User: A mostly helical surface, mixing nonpolar patches with charged side chains, is what this minibinder covers. The target is a MarR family winged helix-turn-helix transcriptional regulator from Myceligenerans.

Target: MKHTEPAECAATTVGTDELIDALTQLGRRQRVAAERMARELGWPRAGLSVLRMLGCSGPASLSDIAAALEVDVSVASRQVGALVDAGYVVRTIDPEDRRIRTIAITDSGRALVVRSREQFGQIAARAFATWSDDDIAAAVTQLRRLSEAIGAPEDLSPHQNVSRN

Starting binder: MLSEEALSRIIAIFEFNGGFSIQYMILYALYYRLRRSDDPERSERLISAIAELAQEMYADWYGDGDDFAEEIRRLLREA

The two are predicted to dock like this:
């Protein structure tokens, strides 16, 4: 006599739930790994994105930094302050308009960008050391399929129902 | 060998959240292998994989995805 239909029905939805769980676990592992690496490698806990942007694009205003990184100006200001304190950037004045304050990367900041890129590359090489080129290409393909399955970016807007003060 | 300027431009395209991500790790793994490759056919496969990763993850940032992947291929070959 068959009796456990509800439990079997719940089990039959496992495929999508397993995928969502795997993506959630990947996100958690990435955050934990990032925190560990910042501590162990001496990377700035905040503002590495700011530093990389300034290294690539040159001096920028605080509002330009906030816009480029898609963060609030107060967040950008705090990250810039930490980078100034560490000697990786300086606040300066636009030579063509003394009312405009810009943020510029220092030689120490440029050296950190280069070093962090090399360190991250070595970490990535170790993480995938047992993976063939074909294994890595297959992972790229699956990430592509996942992205396409989610659909248009406007359906996934990060600001839908996430306003907080 | 890829110049620091070309690499910085490619990294800026991939720097989505400014932190540690699997896509960033895959990008660096592919790039690191590309830097060490002396086989032109392997190099072309690695360039294609990097371009496909960029197309997959960041195409909507730069509009038409086909244009984005071609830009990445151009940067990697010009280096």
């Amino acid at each position: 006599m068959k009796h456990t239909e509800p439990a079997e029905c719940a089990a039959t939805t496992v495929g999508t739930d397993e995928l969502i769980d795997a993506l959630t676990q990947l996100g958690r592992r990435q955050r934990v790994a990032a925190e560990r690496m910042a501590r162990e490698l001496g990377w700035p806990r905040a503002g590495l994105s700011v530093l990389r942007m300034l290294g690539c694009s040159g001096p920028a205003s605080l509002s330009d930094i906030a816009a480029a990184l898609e963060v609030d100006v107060s967040v950008a200001s705090r990250q810039v302050g930490a980078l100034v304190d560490a000697g990786y950037v300086v606040r300066t004045i636009d030579p063509e308009d003394r009312r405009i304050r810009t943020i510029a990367i220092t030689d120490s900041g440029r050296a950190l960008v280069v070093r962090s890129r090399e360190q991250f590359g070595q970490i990535a090489a170790r993480a995938f050391a047992t993976w063939s080129d074909d294994d890595i290409a297959a992972a790229v393909t699956q990430l592509r399929r996942l992205s396409e399955a989610i659909g248009a970016p406007e359906d996934l807007s990060p600001h839908q129902n996430v306003s907080r003060n | 060998m890829l110049s620091e300027e070309a690499l910085s431009r490619i990294i800026a395209i991939f720097e989505f959240n400014g932190g540690f991500s699997i896509q960033y790790m895959i990008l660096y793994a592919l790039y690191y292998r590309l830097r060490r490759s002396d086989d032109p056919e392997r190099s072309e496969r690695l360039i294609s994989a990097i371009a496909e990763l960029a197309q997959e993850m960041y195409a909507d940032w730069y509009g038409d995805g086909d244009d984005f992947a071609e830009e990445i291929r151009r940067l990697l070959r010009e280096a």

Model: All structures and outcomes here are computed, not measured. Each design is compared with the reference, the best binder so far.

User: Take R9L, G18H, Q23Y and R42K. Binder Arg9, Gly18 and Gln23 graze the target, while Arg42 forms a salt bridge with target Asp133. Is binding better or worse?

Model: Worse, by prediction. No reliable pose emerges, so no single swap can be blamed.

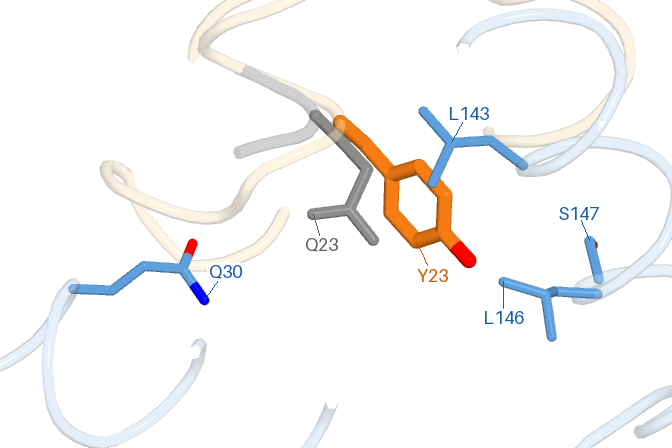
Q23Y near target Gln30 and Leu143, with the old side chain gray, the new orange and target residues blue. Here and below, any dashes link polar atoms that lie close in one sampled model; the text counts only contacts that most of the models share.

User: Binder Phe20, Tyr24 and Met25 all touch target Phe120, and Tyr24 hydrogen-bonds to target Arg52. True or false: F20G, Y24G and M25F weaken binding.

Model: True, it is predicted to bind less well, with no convincing pose. Removing two aromatic rings together may cost too much packing.

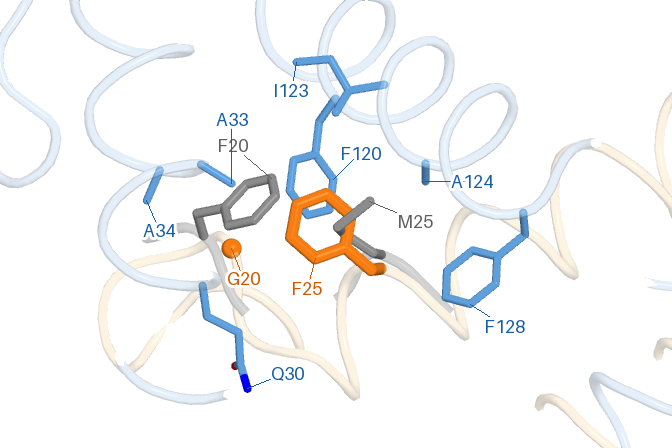
M25F and F20G near target Ala34, Phe120 and Phe128.

User: Leu30, in the binder's second helix, rests against target Ile136. Would L30I hurt?

Model: No, it is predicted to help, and becomes the reference. Ile30 touches the same residue, so its earlier branching perhaps fits that nonpolar spot more snugly.

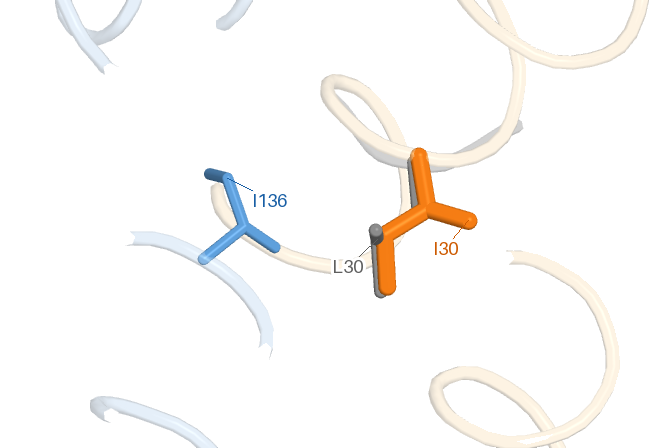
L30I beside target Ile136.

User: Binder Ile22 meets target Gln30 through packing and a backbone hydrogen bond, and Tyr24 lies against target Phe120. Do I22L and Y24F push affinity up or down?

Model: Down, in the prediction. Both swaps are conservative, yet the pose becomes uncertain, and the contacts don't say why.

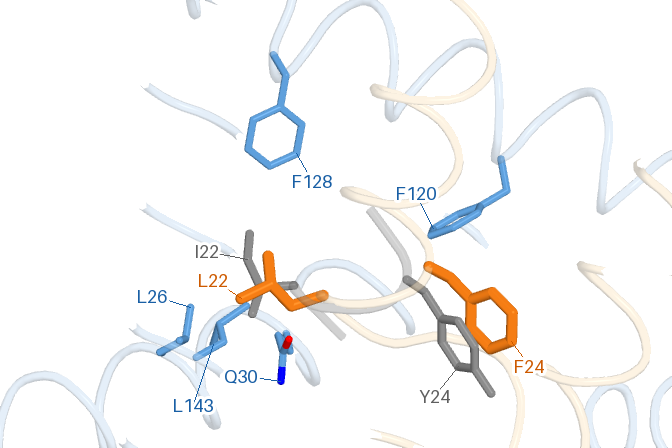
I22L and Y24F near target Leu26, Gln30 and Phe120.

User: Binder Gln23 only brushes target Leu143. Does Q23I leave binding unchanged?

Model: No, predicted binding falls sharply, with no dependable pose. So faint a contact doesn't explain it, though tyrosine here also belongs to a weaker design.

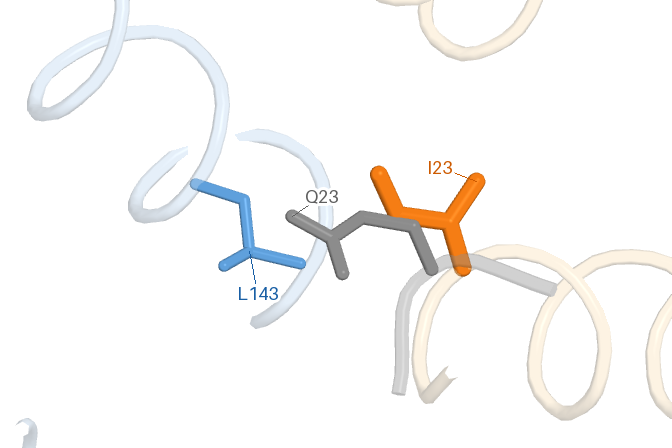
Q23I beside target Leu143.

User: Binder Phe16 skims target Ser57, and Met25 touches target Phe120, Ala124 and Phe128. Binder Glu52 and Glu56 both meet target Arg144, Glu52 through a salt bridge. Tell me if F16A, M25F, E52D and E56I compromise binding.

Model: They strengthen predicted binding, and all four carry forward. Ala16 touches target Cys56, Phe25 lies on target Phe120 and Ala124, Asp52 keeps the bridge, and Ile56 adds target Leu143. Binder Tyr24 also regains its hydrogen bond to target Arg52. Better nonpolar packing may contribute, but the credit is shared.

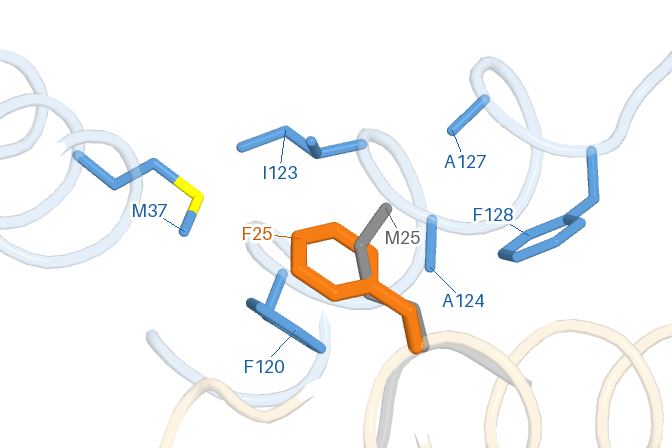
M25F near target Phe120, Ala124 and Phe128.

User: Binder Tyr24 has that hydrogen bond and packs against target Arg52 and Phe120. I'm considering ordering Y24F alone. Better or worse?

Model: Neither, it is predicted to be about the same, so the reference stays. Phe24 keeps only target Phe120, suggesting the hydroxyl is dispensable.

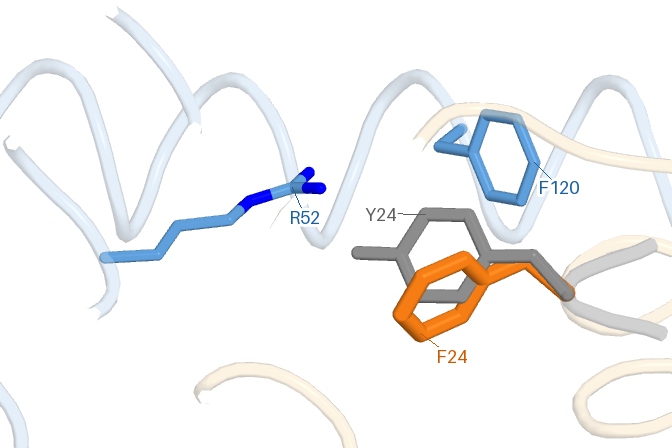
Y24F between target Arg52 and Phe120.

User: Binder Ile13 grazes target Cys56, Ile22 touches target Leu26, Gln30 and Leu143, and Tyr24 is as before. True or false: I13T, I22P and Y24D weaken binding.

Model: True, predicted binding drops. Thr13 has no stable contact, Asp24 loses target Arg52, and Pro22 loses target Leu143 and the backbone bond to Gln30. Proline lacks an amide hydrogen, making it a plausible suspect.

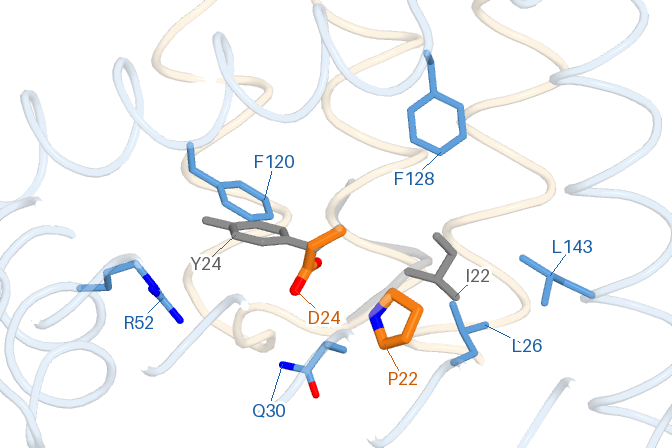
I22P and Y24D near target Gln30, Arg52 and Phe120.

User: Binder Glu15 pairs with target Arg117, Ala16 touches target Cys56, and Phe20, in a loop, covers target Ala34, Met37 and Phe120. Binder Trp61 has no lasting contact. Would E15D, A16V, F20G and W61G hurt?

Model: No real effect is predicted, and none is kept. Asp15 loses the bridge but still touches target Arg52, Val16 keeps target Cys56, and Gly20 hardly reaches anything. Neither the bridge nor that ring seems essential here.

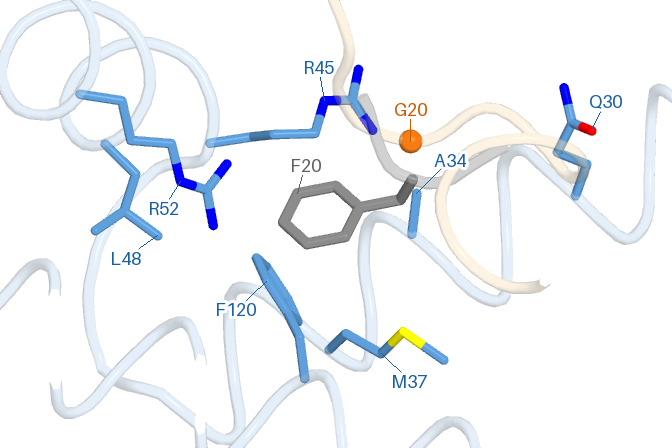
F20G near target Ala34, Met37 and Phe120.

User: Binder Arg33 bridges to target Asp133 and hydrogen-bonds to the backbone of target Phe128, Trp131 and Ser132. Ala16 sits on target Cys56. Do A16W and R33Y move affinity up or down?

Model: Far down, by prediction, with no trustworthy pose. Tyrosine cannot reproduce arginine's charge and multiple hydrogen bonds, though the bulky tryptophan may also matter.

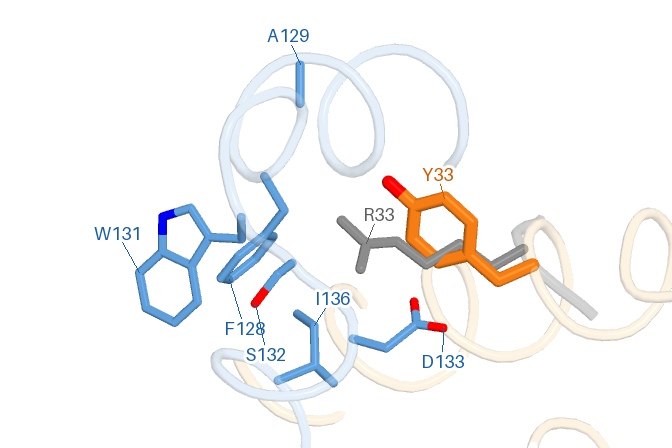
R33Y laid onto the earlier pose, near target Phe128, Trp131 and Asp133.

User: Binder Arg9 has no stable contact, while Phe20 and Phe25 share target Phe120. Do R9H, F20I and F25R leave binding unchanged?

Model: No, predicted binding plunges and the pose is unresolved. Arg25 would put a charge on a nonpolar patch, a likely but unisolated cause.

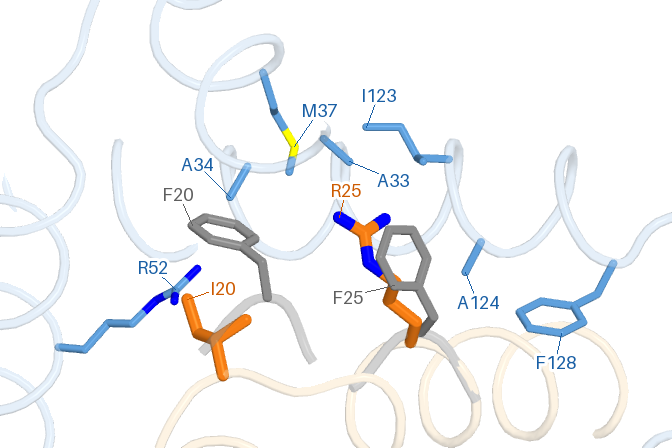
F20I and F25R near target Ala34, Ala124 and Phe128.

User: Binder Tyr24 touches target Arg52 and Phe120. In the third helix, Asp52 pairs with target Arg144 and Leu53 rests on target Val140. Tell me if Y24L, D52E and L53F compromise binding.

Model: Yes, severely, in a prediction with no settled pose. Glu52 already appears in earlier references and position 24 tolerates some change, so I suspect Phe53 is too bulky.

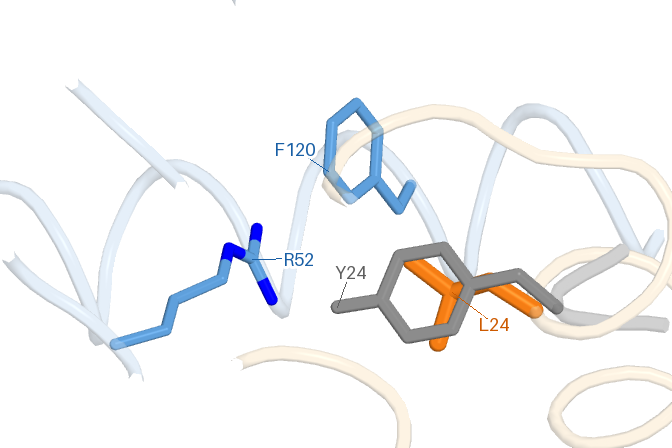
Y24L between target Arg52 and Phe120.

User: Binder Phe20, Tyr24 and Phe25 surround target Phe120, and Tyr32 touches target Gly121. Is F20L, Y24D, F25M and Y32H a better or worse combination?

Model: Neither, predicted binding is similar and the reference stands. Leu20, Asp24 and Met25 all still reach target Phe120, while His32 shifts to target Ala125. That patch seems to accept several shapes.

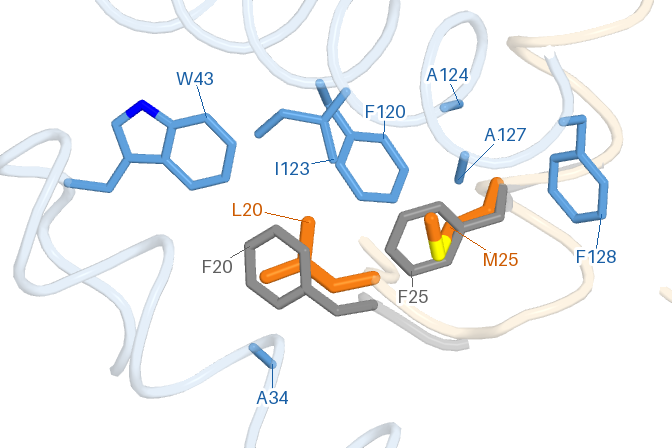
F20L and F25M near target Trp43, Phe120 and Ala124.

User: Binder Tyr28 lies across target Arg117, Phe120 and Gly121, and Ala49 scarcely reaches target Val140. True or false: Y28M and A49I weaken binding.

Model: False, predicted binding improves, making this the reference. Met28 keeps target Phe120 and Gly121, and Ile49 packs against target Ala137 and Val140, perhaps filling space alanine leaves empty. Binder Asp60 also gains a hydrogen bond to target Ser147, while Tyr24 loses its own.

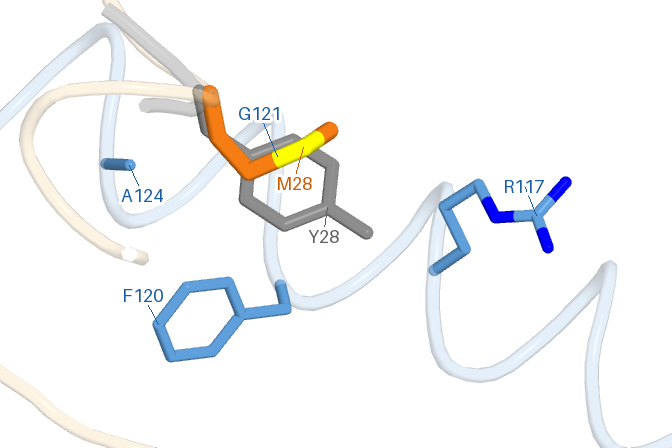
Y28M near target Arg117, Phe120 and Gly121.

User: Binder Glu15 and Arg33 pair with target Arg117 and Asp133, while Leu53 and Ile56 share target Val140. Would E15R, R33Q, L53F and I56V hurt?

Model: Yes, they are predicted to hurt badly, leaving no credible pose. Arg15 would face target arginines, Gln33 lacks the bridging charge, and Phe53 returns. Any could contribute.

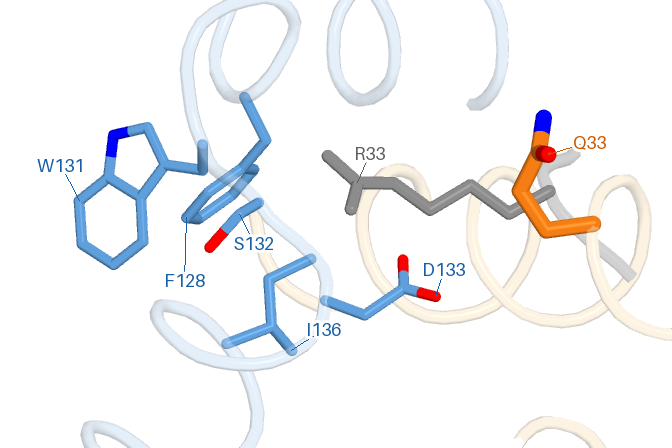
R33Q laid onto the earlier pose, near target Trp131, Asp133 and Ile136.

User: Binder Glu15 meets target Arg52 and Arg117, Ser21 brushes target Gln30, and Leu53 touches target Val140. Do E15A, S21W and L53A send affinity up or down?

Model: Steeply down, by prediction, and the pose is unclear. Two contacting side chains shrink while a large ring enters the loop, so lost packing and crowding are both possible.

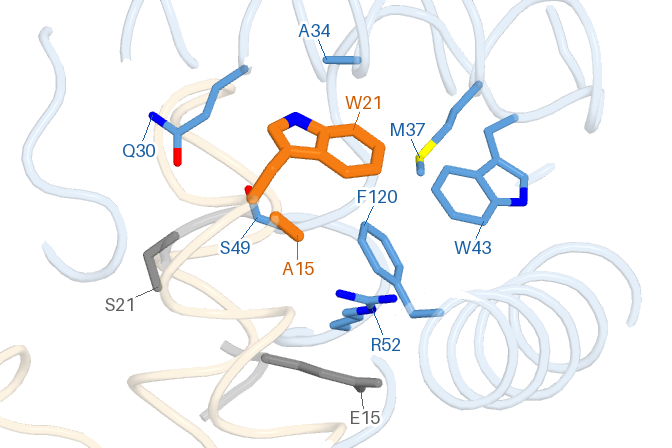
S21W and E15A near target Gln30, Arg52 and Phe120.

User: Binder Asn17 and Phe68 have no stable target contact, and Tyr62 just grazes target Ser163. Do N17Y, Y62R and F68H leave binding unchanged?

Model: No, predicted binding goes up, and all three are kept. Tyr17 packs against target Met53 and Cys56 and hydrogen-bonds to target Ser57, while binder Arg9 gains a bond to the backbone of target Cys56. Arg62 and His68 make no steady contact, so Tyr17 is the likeliest contributor, though never tried alone.

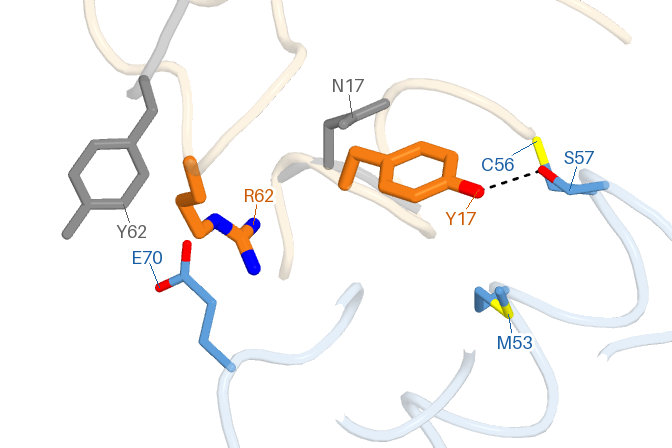
Y62R and N17Y, with the old binder laid onto the new pose, and target Met53, Cys56, Ser57 and Glu70.

User: Which design is best overall, and what does this target want?

Model: That last one, predicted to bind far better than the start, with a confidently modelled interface. It carries F16A, N17Y, M25F, Y28M, L30I, A49I, E52D, E56I, Y62R and F68H.

Final binder: MLSEEALSRIIAIFEAYGGFSIQYFILMAIYYRLRRSDDPERSERLISIIADLAQIMYADWRGDGDDHAEEIRRLLREA

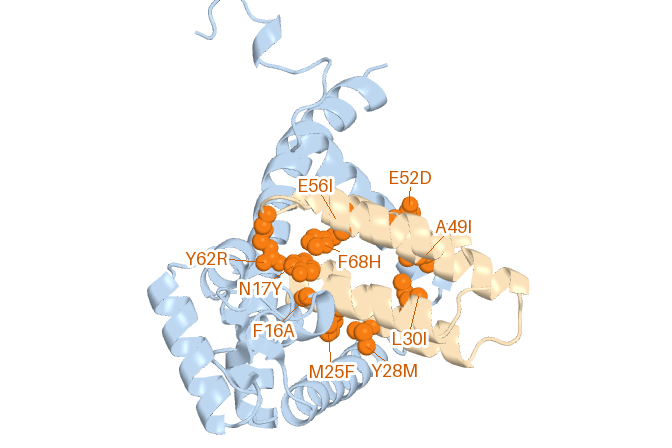
The whole final complex, target pale blue and binder pale orange, with changed side chains as orange spheres.

The predictions favor a nonpolar center: phenylalanine or methionine at binder position 25 and methionine at 28 against target Phe120, with isoleucines at 30, 49 and 56 and leucine at 53 along target Ile136, Val140 and Leu143. Only the gain from Ile30 is isolated.

Around it, they favor binder Arg33 and Arg42 at target Asp133, an acid at 52 facing target Arg144, an acid at 15 near target Arg52 and Arg117, and a small residue at 16 with Tyr17 by target Cys56. Binder positions 20 and 24 are more forgiving.

They disfavor isoleucine at binder position 23 and, on evidence from combined swaps only, replacing Ile22, Arg33 or Leu53, or placing positive charge at 15 or 25.